# Side-chain swaps in a minibinder against a bacterial DUF6314 protein

The target was a bacterial DUF6314 domain-containing protein, possibly a single domain of it. Its binding site was a stretch of strands rich in aromatic and aliphatic side chains, bordered by loops carrying both hydrophobic and charged residues.

Target sequence: MFDLWQELQKINHYHYQSQPGANSVMGWAGAGSGDVTCELDDQQTLYFKEAGQFTLQQNGYTVDTQNEFIWQRLNEHQIKLLHSRFGRNNAVELFVLSYHAETQQWISDAAHVCADDLYSSTVQWQDNAVEFSWTITGPRKQENLHYRYTR

Starting binder, 85 residues: MEEFERDGNTITVYVDPDEDPENDITVVLVRDEDGNPVSAALFKGSDVTRDDIDGIDFANFLYLNPSSFKTEEDVRDFMRKVRNN

This is the structural model for those sequences.
Amino acid sequence: MFDLWQELQKINHYHYQSQPGANSVMGWAGAGSGDVTCELDDQQTLYFKEAGQFTLQQNGYTVDTQNEFIWQRLNEHQIKLLHSRFGRNNAVELFVLSYHAETQQWISDAAHVCADDLYSSTVQWQDNAVEFSWTITGPRKQENLHYRYTR
Amino acid sequence: MEEFERDGNTITVYVDPDEDPENDITVVLVRDEDGNPVSAALFKGSDVTRDDIDGIDFANFLYLNPSSFKTEEDVRDFMRKVRNN
């Protein structure tokens, strides 16, 4: 079994790519990378802080980025994902990831709905990395985001 | 520039307009009760509502290191670099 909970605790680095679809009017195409700092609380909540840089595809300008996800272990086969946004007191729930043994993937149980947009994700182990892929679909959006988390 | 309060924080929306509104860019800056920047995000466009800011639209947001934005001029300089490099 791909033990996402244990592997997340070992991550030190991320690489991130964003590729807006041809008809997407929002989102920033580009790539970035940086450091991951993990903080485990009560054995059930993992704060997953990303700090690094992102280079805009449009003009090559590099910006400093800072982001935080919160992973909450619900049971052996389910992990809830949240985003801290303005800080941990304002964290917002994205979705629950459930383990699918046939594919050895963690997959969002239900798409997160923000206005008319649907957010879903798949997490897999590949090449000694946690590969975390997002699909966002809406009236004005077709986005694919990809994180590669490594030790 | 629009400014409002949410949950004890001050949220400021900075728009850098373009001749073509589809090329506008927006920075949302969040300051705590002491006025310190605690969050910042970069948006493409200017069609950002208060509900968008409250939502989980993080994929359209490029979350920035907020410590670079102490003054309005810091934000304006940043937006010019985003547009012009």

At the start, the binder's second helix and the following loop lay across the target's strands. Its own strands met target loop residues W28 and F86, and its last helix rested against target Y61 and V63. All structures and binding outcomes here were computed, and none was measured.

## Step 1: L62K

Here L62K lowered predicted binding. Binder L62, in the loop after the second helix, had rested against target F54 and T65, whereas lysine found no stable partner. A charged side chain was probably a poor match for this largely nonpolar patch.

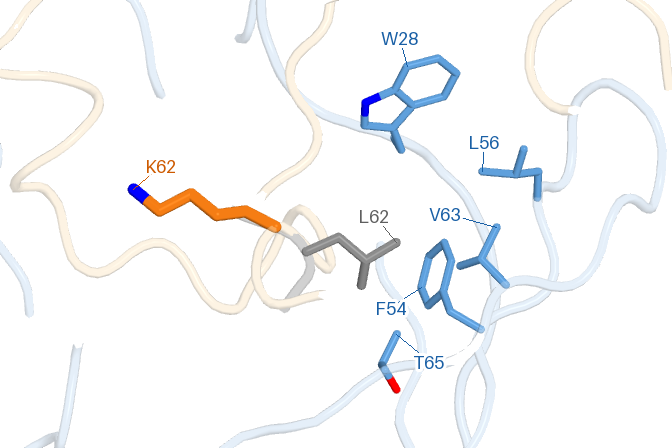
L62K near target F54 and T65, with the old side chain gray, the new one orange and target residues blue. The close-ups each come from a single predicted structure, whose polar contacts are dashed; only those that persist from model to model count as bonds in the text.

## Step 2: L62Y

With L62Y present, the binder's hold was predicted to loosen. Tyrosine left target F54 and T65 for G27 and W28, hydrogen bonding to S18 and the W28 backbone. The new bonds apparently did not make up for the lost leucine packing.

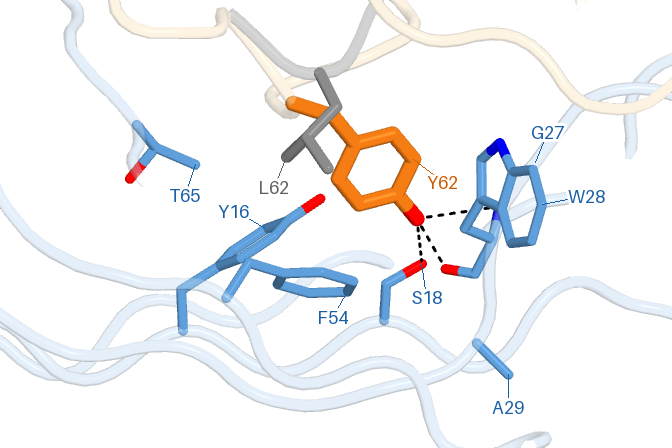
L62Y among target S18, W28, F54 and T65.

## Step 3: Y63H

Y63H appeared to boost modelled binding and entered the working design. This binder loop position kept its backbone pairing with target Q66 and its contact with H83, while the smaller ring lay against N67 instead of R85. Histidine may have suited that polar surface better, though contacts also changed elsewhere, with binder F43 reaching target M26.

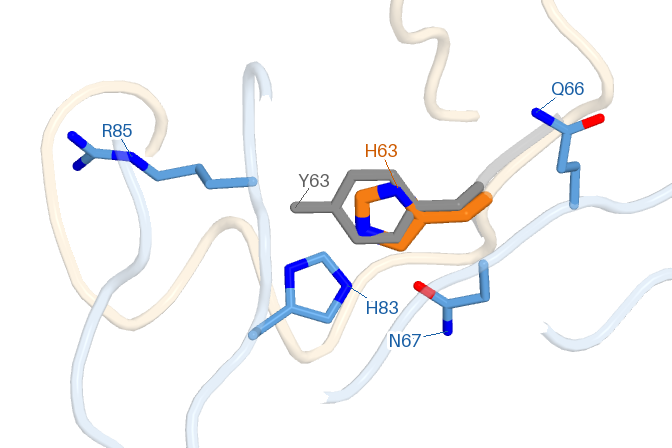
Y63H beside target Q66, N67, H83 and R85.

## Step 4: A59H

For the A59H variant, predicted affinity fell relative to the working design. Alanine in the binder's second helix had touched target H83; histidine met L145 instead, and binder F61 lost target M26. The larger side chain may have been hard to fit without disturbing its neighbours.

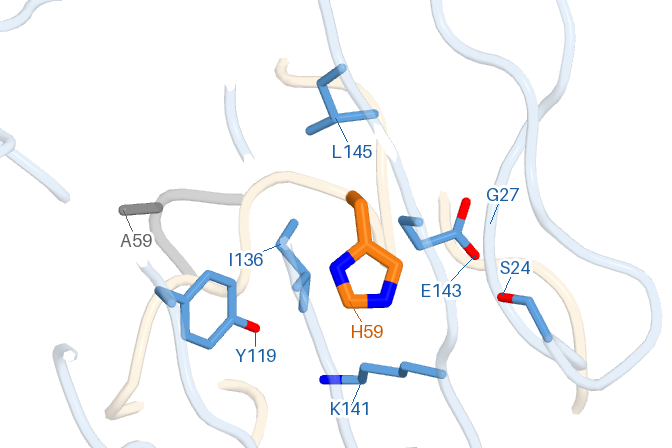
A59H near target I136 and L145, with the old binder laid onto the new pose.

## Step 5: L42N/D54K/L62F

Here L42N/D54K/L62F sharply lowered predicted binding. Binder strand residue 42 traded packing against target W28 for a hydrogen bond, and residue 54 in the first helix lost its backbone bond to target R85. Binder F62 left target W28 and F54, only grazing N67, F69 and Y147, and the whole binder shifted. Lost hydrophobic anchoring was a plausible cause, but no single swap could be blamed.

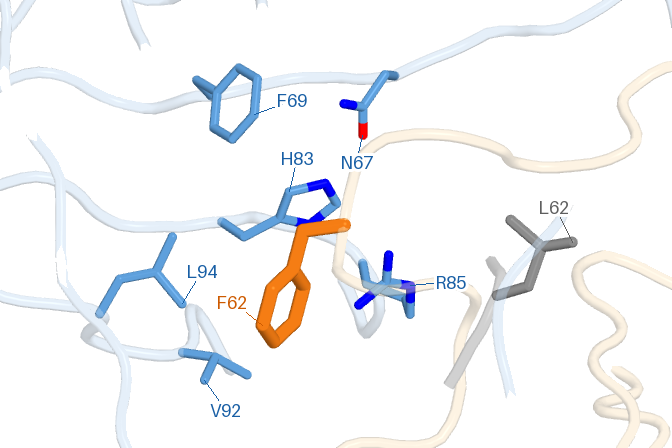
L62F near target N67 and F69, with the old binder laid onto the new pose.

## Step 6: N65D

With N65D in place, the binder's grip was expected to hold. This loop residue gave up its backbone pairing and packing with target D64 and touched Q66. A new backbone bond from binder L42 to target W28 may have compensated. The working design kept N65.

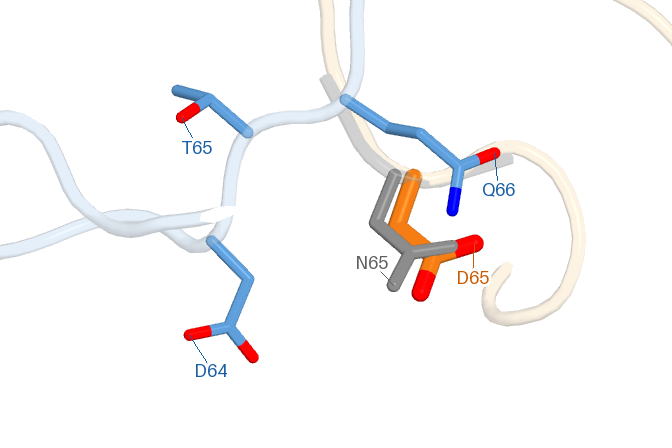
N65D beside target D64, T65 and Q66.

## Step 7: D47N/I56L/D57S

D47N/I56L/D57S appeared neutral in the prediction and was not kept. Binder loop residue N47 made a backbone bond to target R140, and L56 in the second helix still met target L94 and Y119. Serine at binder 57 removed a like-charge approach to target D117, but also the salt bridge to K141, so gains and losses may have cancelled.

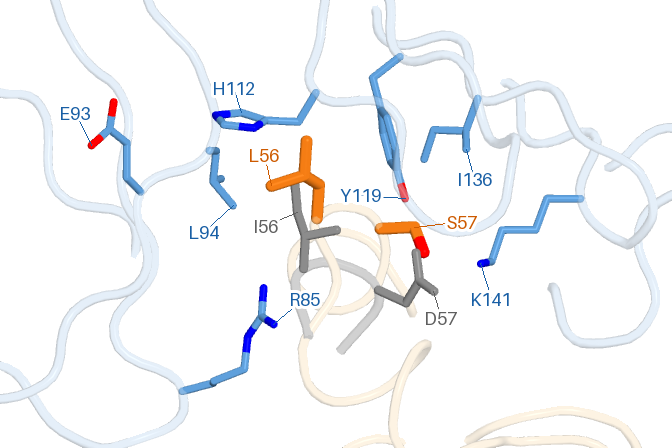
I56L and D57S with target L94, Y119, I136 and K141.

## Step 8: I11W

For I11W, computed affinity fell below that of the working design. Both side chains, on the binder's second strand, lay against target F86, so the extra bulk found no new partner. Contacts elsewhere came and went without clearly explaining the drop.

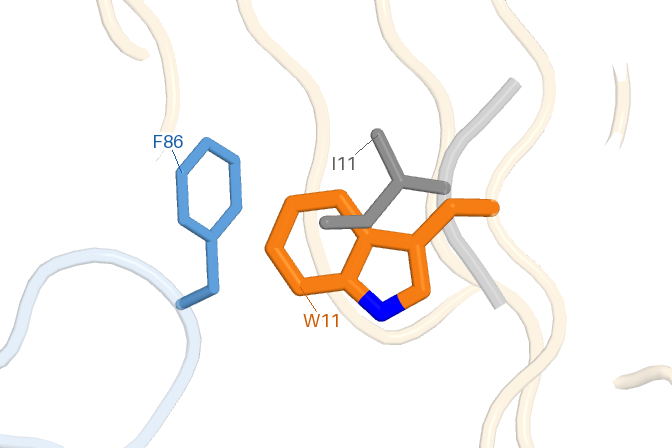
I11W next to target F86.

## Step 9: I56K/N60F/H63Q

Here I56K/N60F/H63Q raised predicted binding, and all three swaps joined the working design. In the binder's second helix, N60 had touched only target I136, whereas phenylalanine reached F95, W134, I136 and L145. Binder K56 still lay against target L94 and Y119 and added hydrogen bonds involving the backbone with target R85 and L94. Binder Q63 preserved the backbone pairing with target Q66.

Burying an aromatic ring in a hydrophobic cluster was an attractive explanation, but N60F was never tested alone.

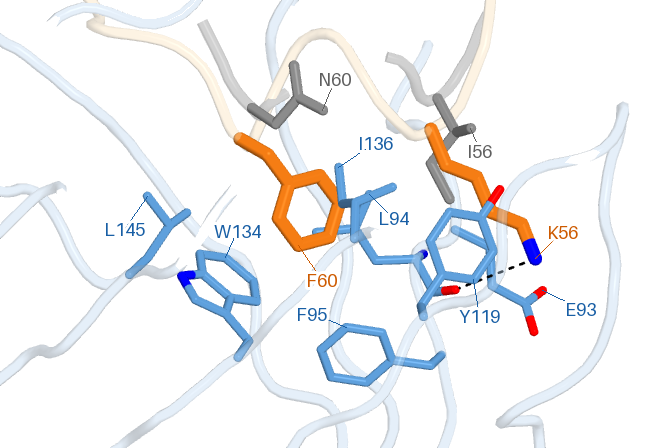
N60F and I56K with target L94, F95, Y119, W134, I136 and L145.

## Step 10: K56R/A59G/Q63F

With K56R/A59G/Q63F, the modelled hold stayed about the same, and the swaps were not retained. Binder R56 exchanged the lysine's contacts for a bond to the target E93 backbone, and G59 lost the packing against target H83 and L94. Binder F63 kept its backbone pairing and added target H83 and R85, perhaps offsetting those losses.

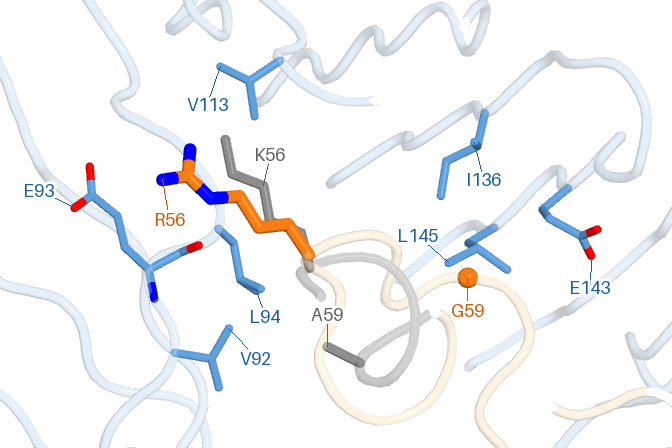
K56R and A59G near target E93, L94, I136 and L145.

## Step 11: L62R

For L62R, predicted affinity fell far below that of the working design. Arginine still touched target F54 and also reached Y16 and T65, while binder R6 and N9 lost target F86. As with lysine, placing a charge in this nonpolar patch was probably costly, however many neighbours it touched.

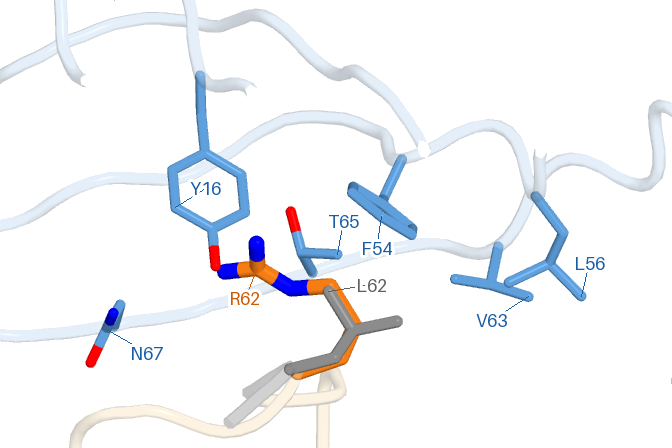
L62R among target Y16, F54 and T65.

## Step 12: L62V

L62V appeared neutral for computed binding, and leucine stayed. Valine preserved the contact with target F54. Alongside the lysine, tyrosine and arginine results, this suggested that the patch preferred a modest aliphatic side chain without requiring leucine itself.

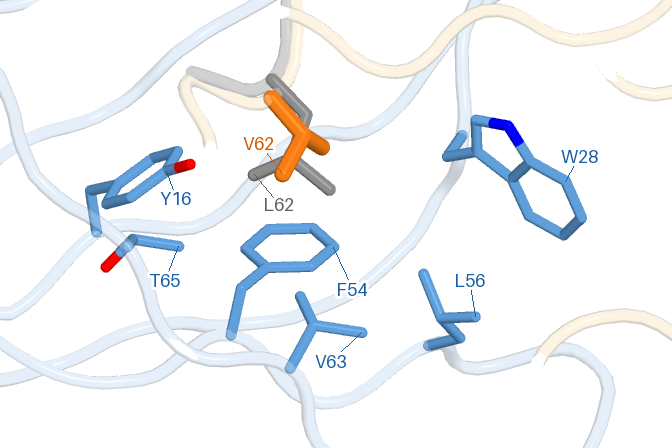
L62V among target W28, F54, L56 and V63.

## Step 13: L42D/F58V/F78A

Here L42D/F58V/F78A reduced predicted binding. Binder D42 hydrogen bonded to target W28 in place of packing against it, and A78 in the last helix no longer reached target V63. Binder V58 still met target R85. Lost nonpolar contact at 42 or 78 seemed the likelier cause, though their effects could not be separated.

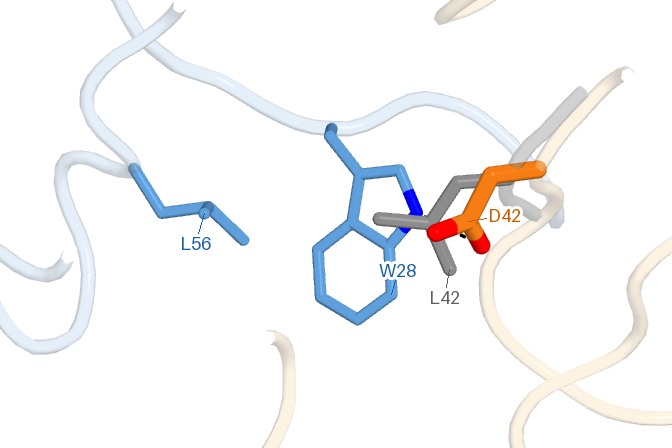
L42D beside target W28 and L56.

## Step 14: K44R

With K44R present, the binder's grip was predicted to hold. On the fourth strand, arginine kept the backbone pairing with target M26 and the packing against M26 and W28. It replaced a bond to target Q58 with bonds to the S24 and G27 backbones, apparently an even trade. Lysine was retained.

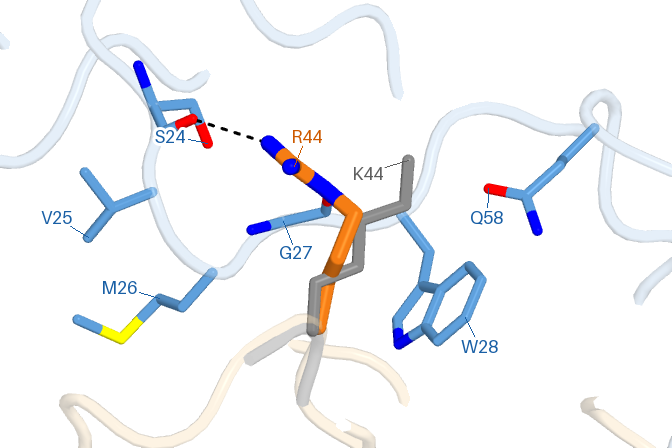
K44R with target S24, M26, G27, W28 and Q58.

## Step 15: D7W

D7W appeared to leave modelled binding unchanged and was not adopted. The binder's loop aspartate had only brushed target N90, while tryptophan lay against R85, F86 and N90. Binder N9 and S39 lost packing on that same target loop, so the ring may merely have replaced existing contacts.

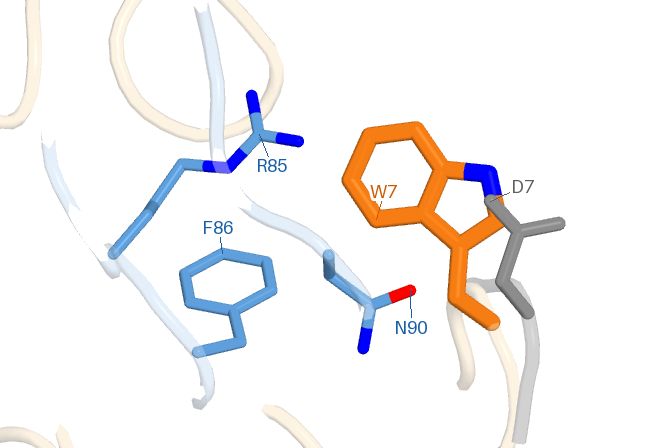
D7W beside target R85, F86 and N90.

## Step 16: L42V

For L42V, expected affinity stayed level with the working design, which kept leucine. Valine still lay against target W28 and added a backbone bond to it. Unlike asparagine and aspartate, it preserved nonpolar contact with the tryptophan, which may have been what this position needed.

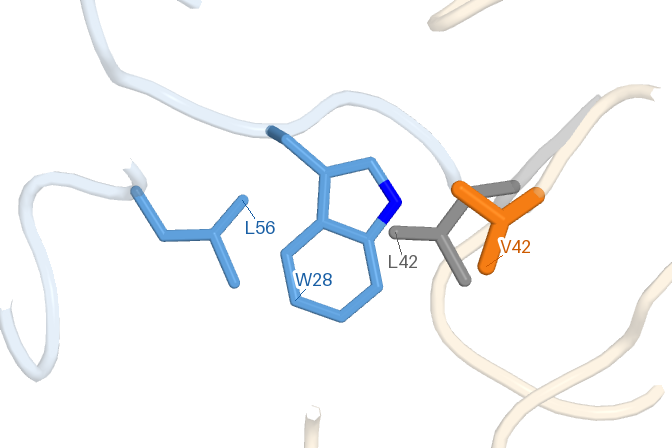
L42V next to target W28 and L56.

## Step 17: F58Q

Here F58Q kept predicted binding steady and was not carried forward. Glutamine in the binder's second helix lay against target R85, as phenylalanine had, and also hydrogen bonded to it. The aromatic ring seemed dispensable in this design.

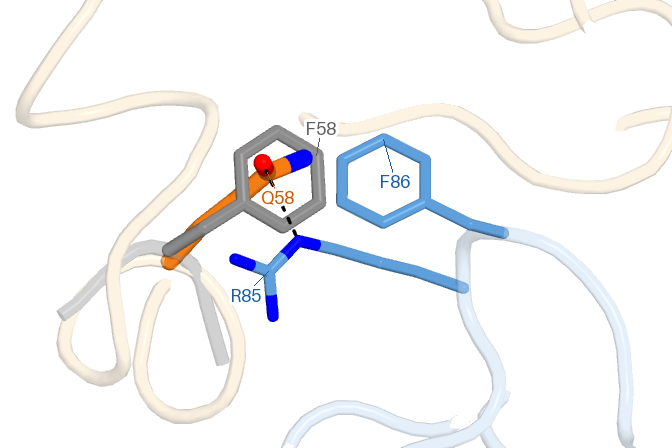
F58Q beside target R85 and F86.

## Step 18: F58A

With F58A, the computed hold was about unchanged, and F58 stayed. Even alanine touched target R85. In the starting design F58 had reached target W134 and its neighbours, but binder F60 now met W134, which may explain why size at 58 mattered so little.

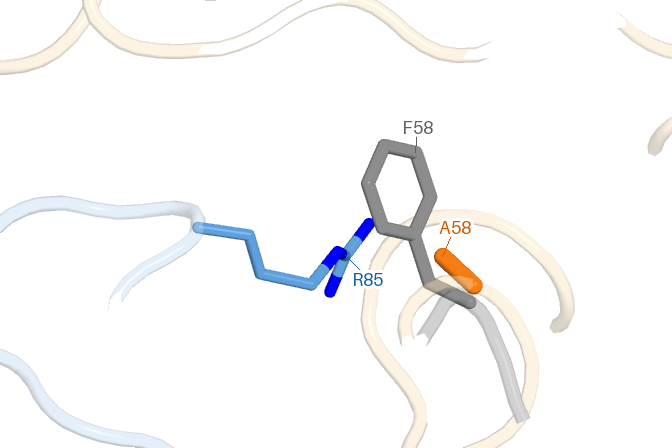
F58A next to target R85.

## Step 19: D47E/N65L/F78W

D47E/N65L/F78W appeared to compromise predicted binding severely. Binder E47 kept its backbone bond to target R140, and W78 still met target V63. Binder L65 lost the backbone pairing with target D64 and touched T65 instead, and the binder moved on the target. That pairing had also vanished without penalty in steps 6 and 7, so its loss alone did not explain the drop, and no swap was isolated.

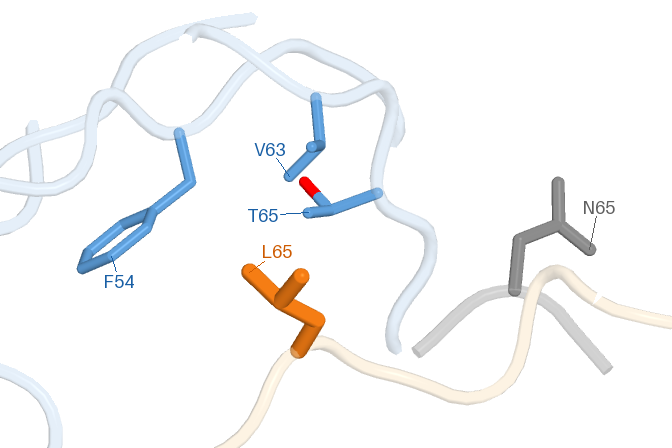
N65L near target F54, V63 and T65, with the old binder laid onto the new pose.

## The resulting design

The best design by prediction came from step 9. It differed from the start by I56K/N60F/Y63Q, with position 63 having passed through histidine.

Final sequence: MEEFERDGNTITVYVDPDEDPENDITVVLVRDEDGNPVSAALFKGSDVTRDDIDGKDFAFFLQLNPSSFKTEEDVRDFMRKVRNN

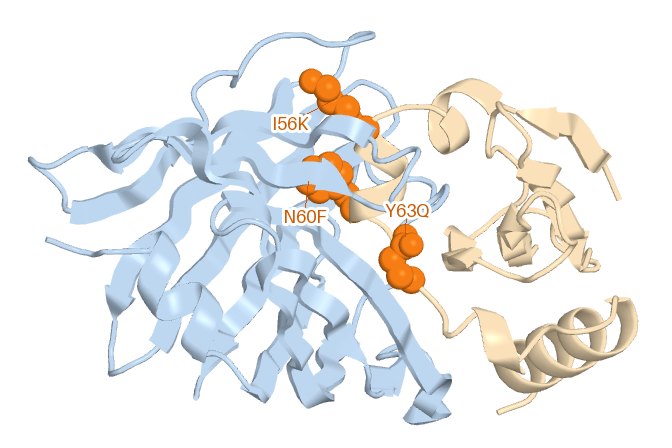
The final complex, with the target pale blue, the binder pale orange and the I56K/N60F/Y63Q side chains as orange spheres.

## What this target wanted from a binder

The predictions favored an interface centred on the binder's second helix and following loop. The clearest preference was for leucine or valine at binder 62, against target F54. The best combination put phenylalanine at binder 60 against target F95, W134, I136 and L145, lysine at 56 along target L94 and Y119, and glutamine at 63, although their separate contributions remained unknown. Every residue tried at 63 kept the backbone pairing with target Q66. Binder 59 seemed best kept small.

Around that centre, the predictions were consistent with an aliphatic residue at binder 42 against target W28, lysine or arginine at 44 beside target M26, and phenylalanine at 78 against target V63. The evidence against polar residues at 42, or other sizes at 78, came only from combined swaps. Binder positions 7 and 58 tolerated very different side chains in the final design.

The changes to avoid, as modelled, were a positive charge or an aromatic ring at binder 62, histidine at 59 and tryptophan at 11. Extra contacts alone did not reliably improve predicted binding, and variants that traded hydrophobic packing at 42 or 62 for hydrogen bonds fared worse.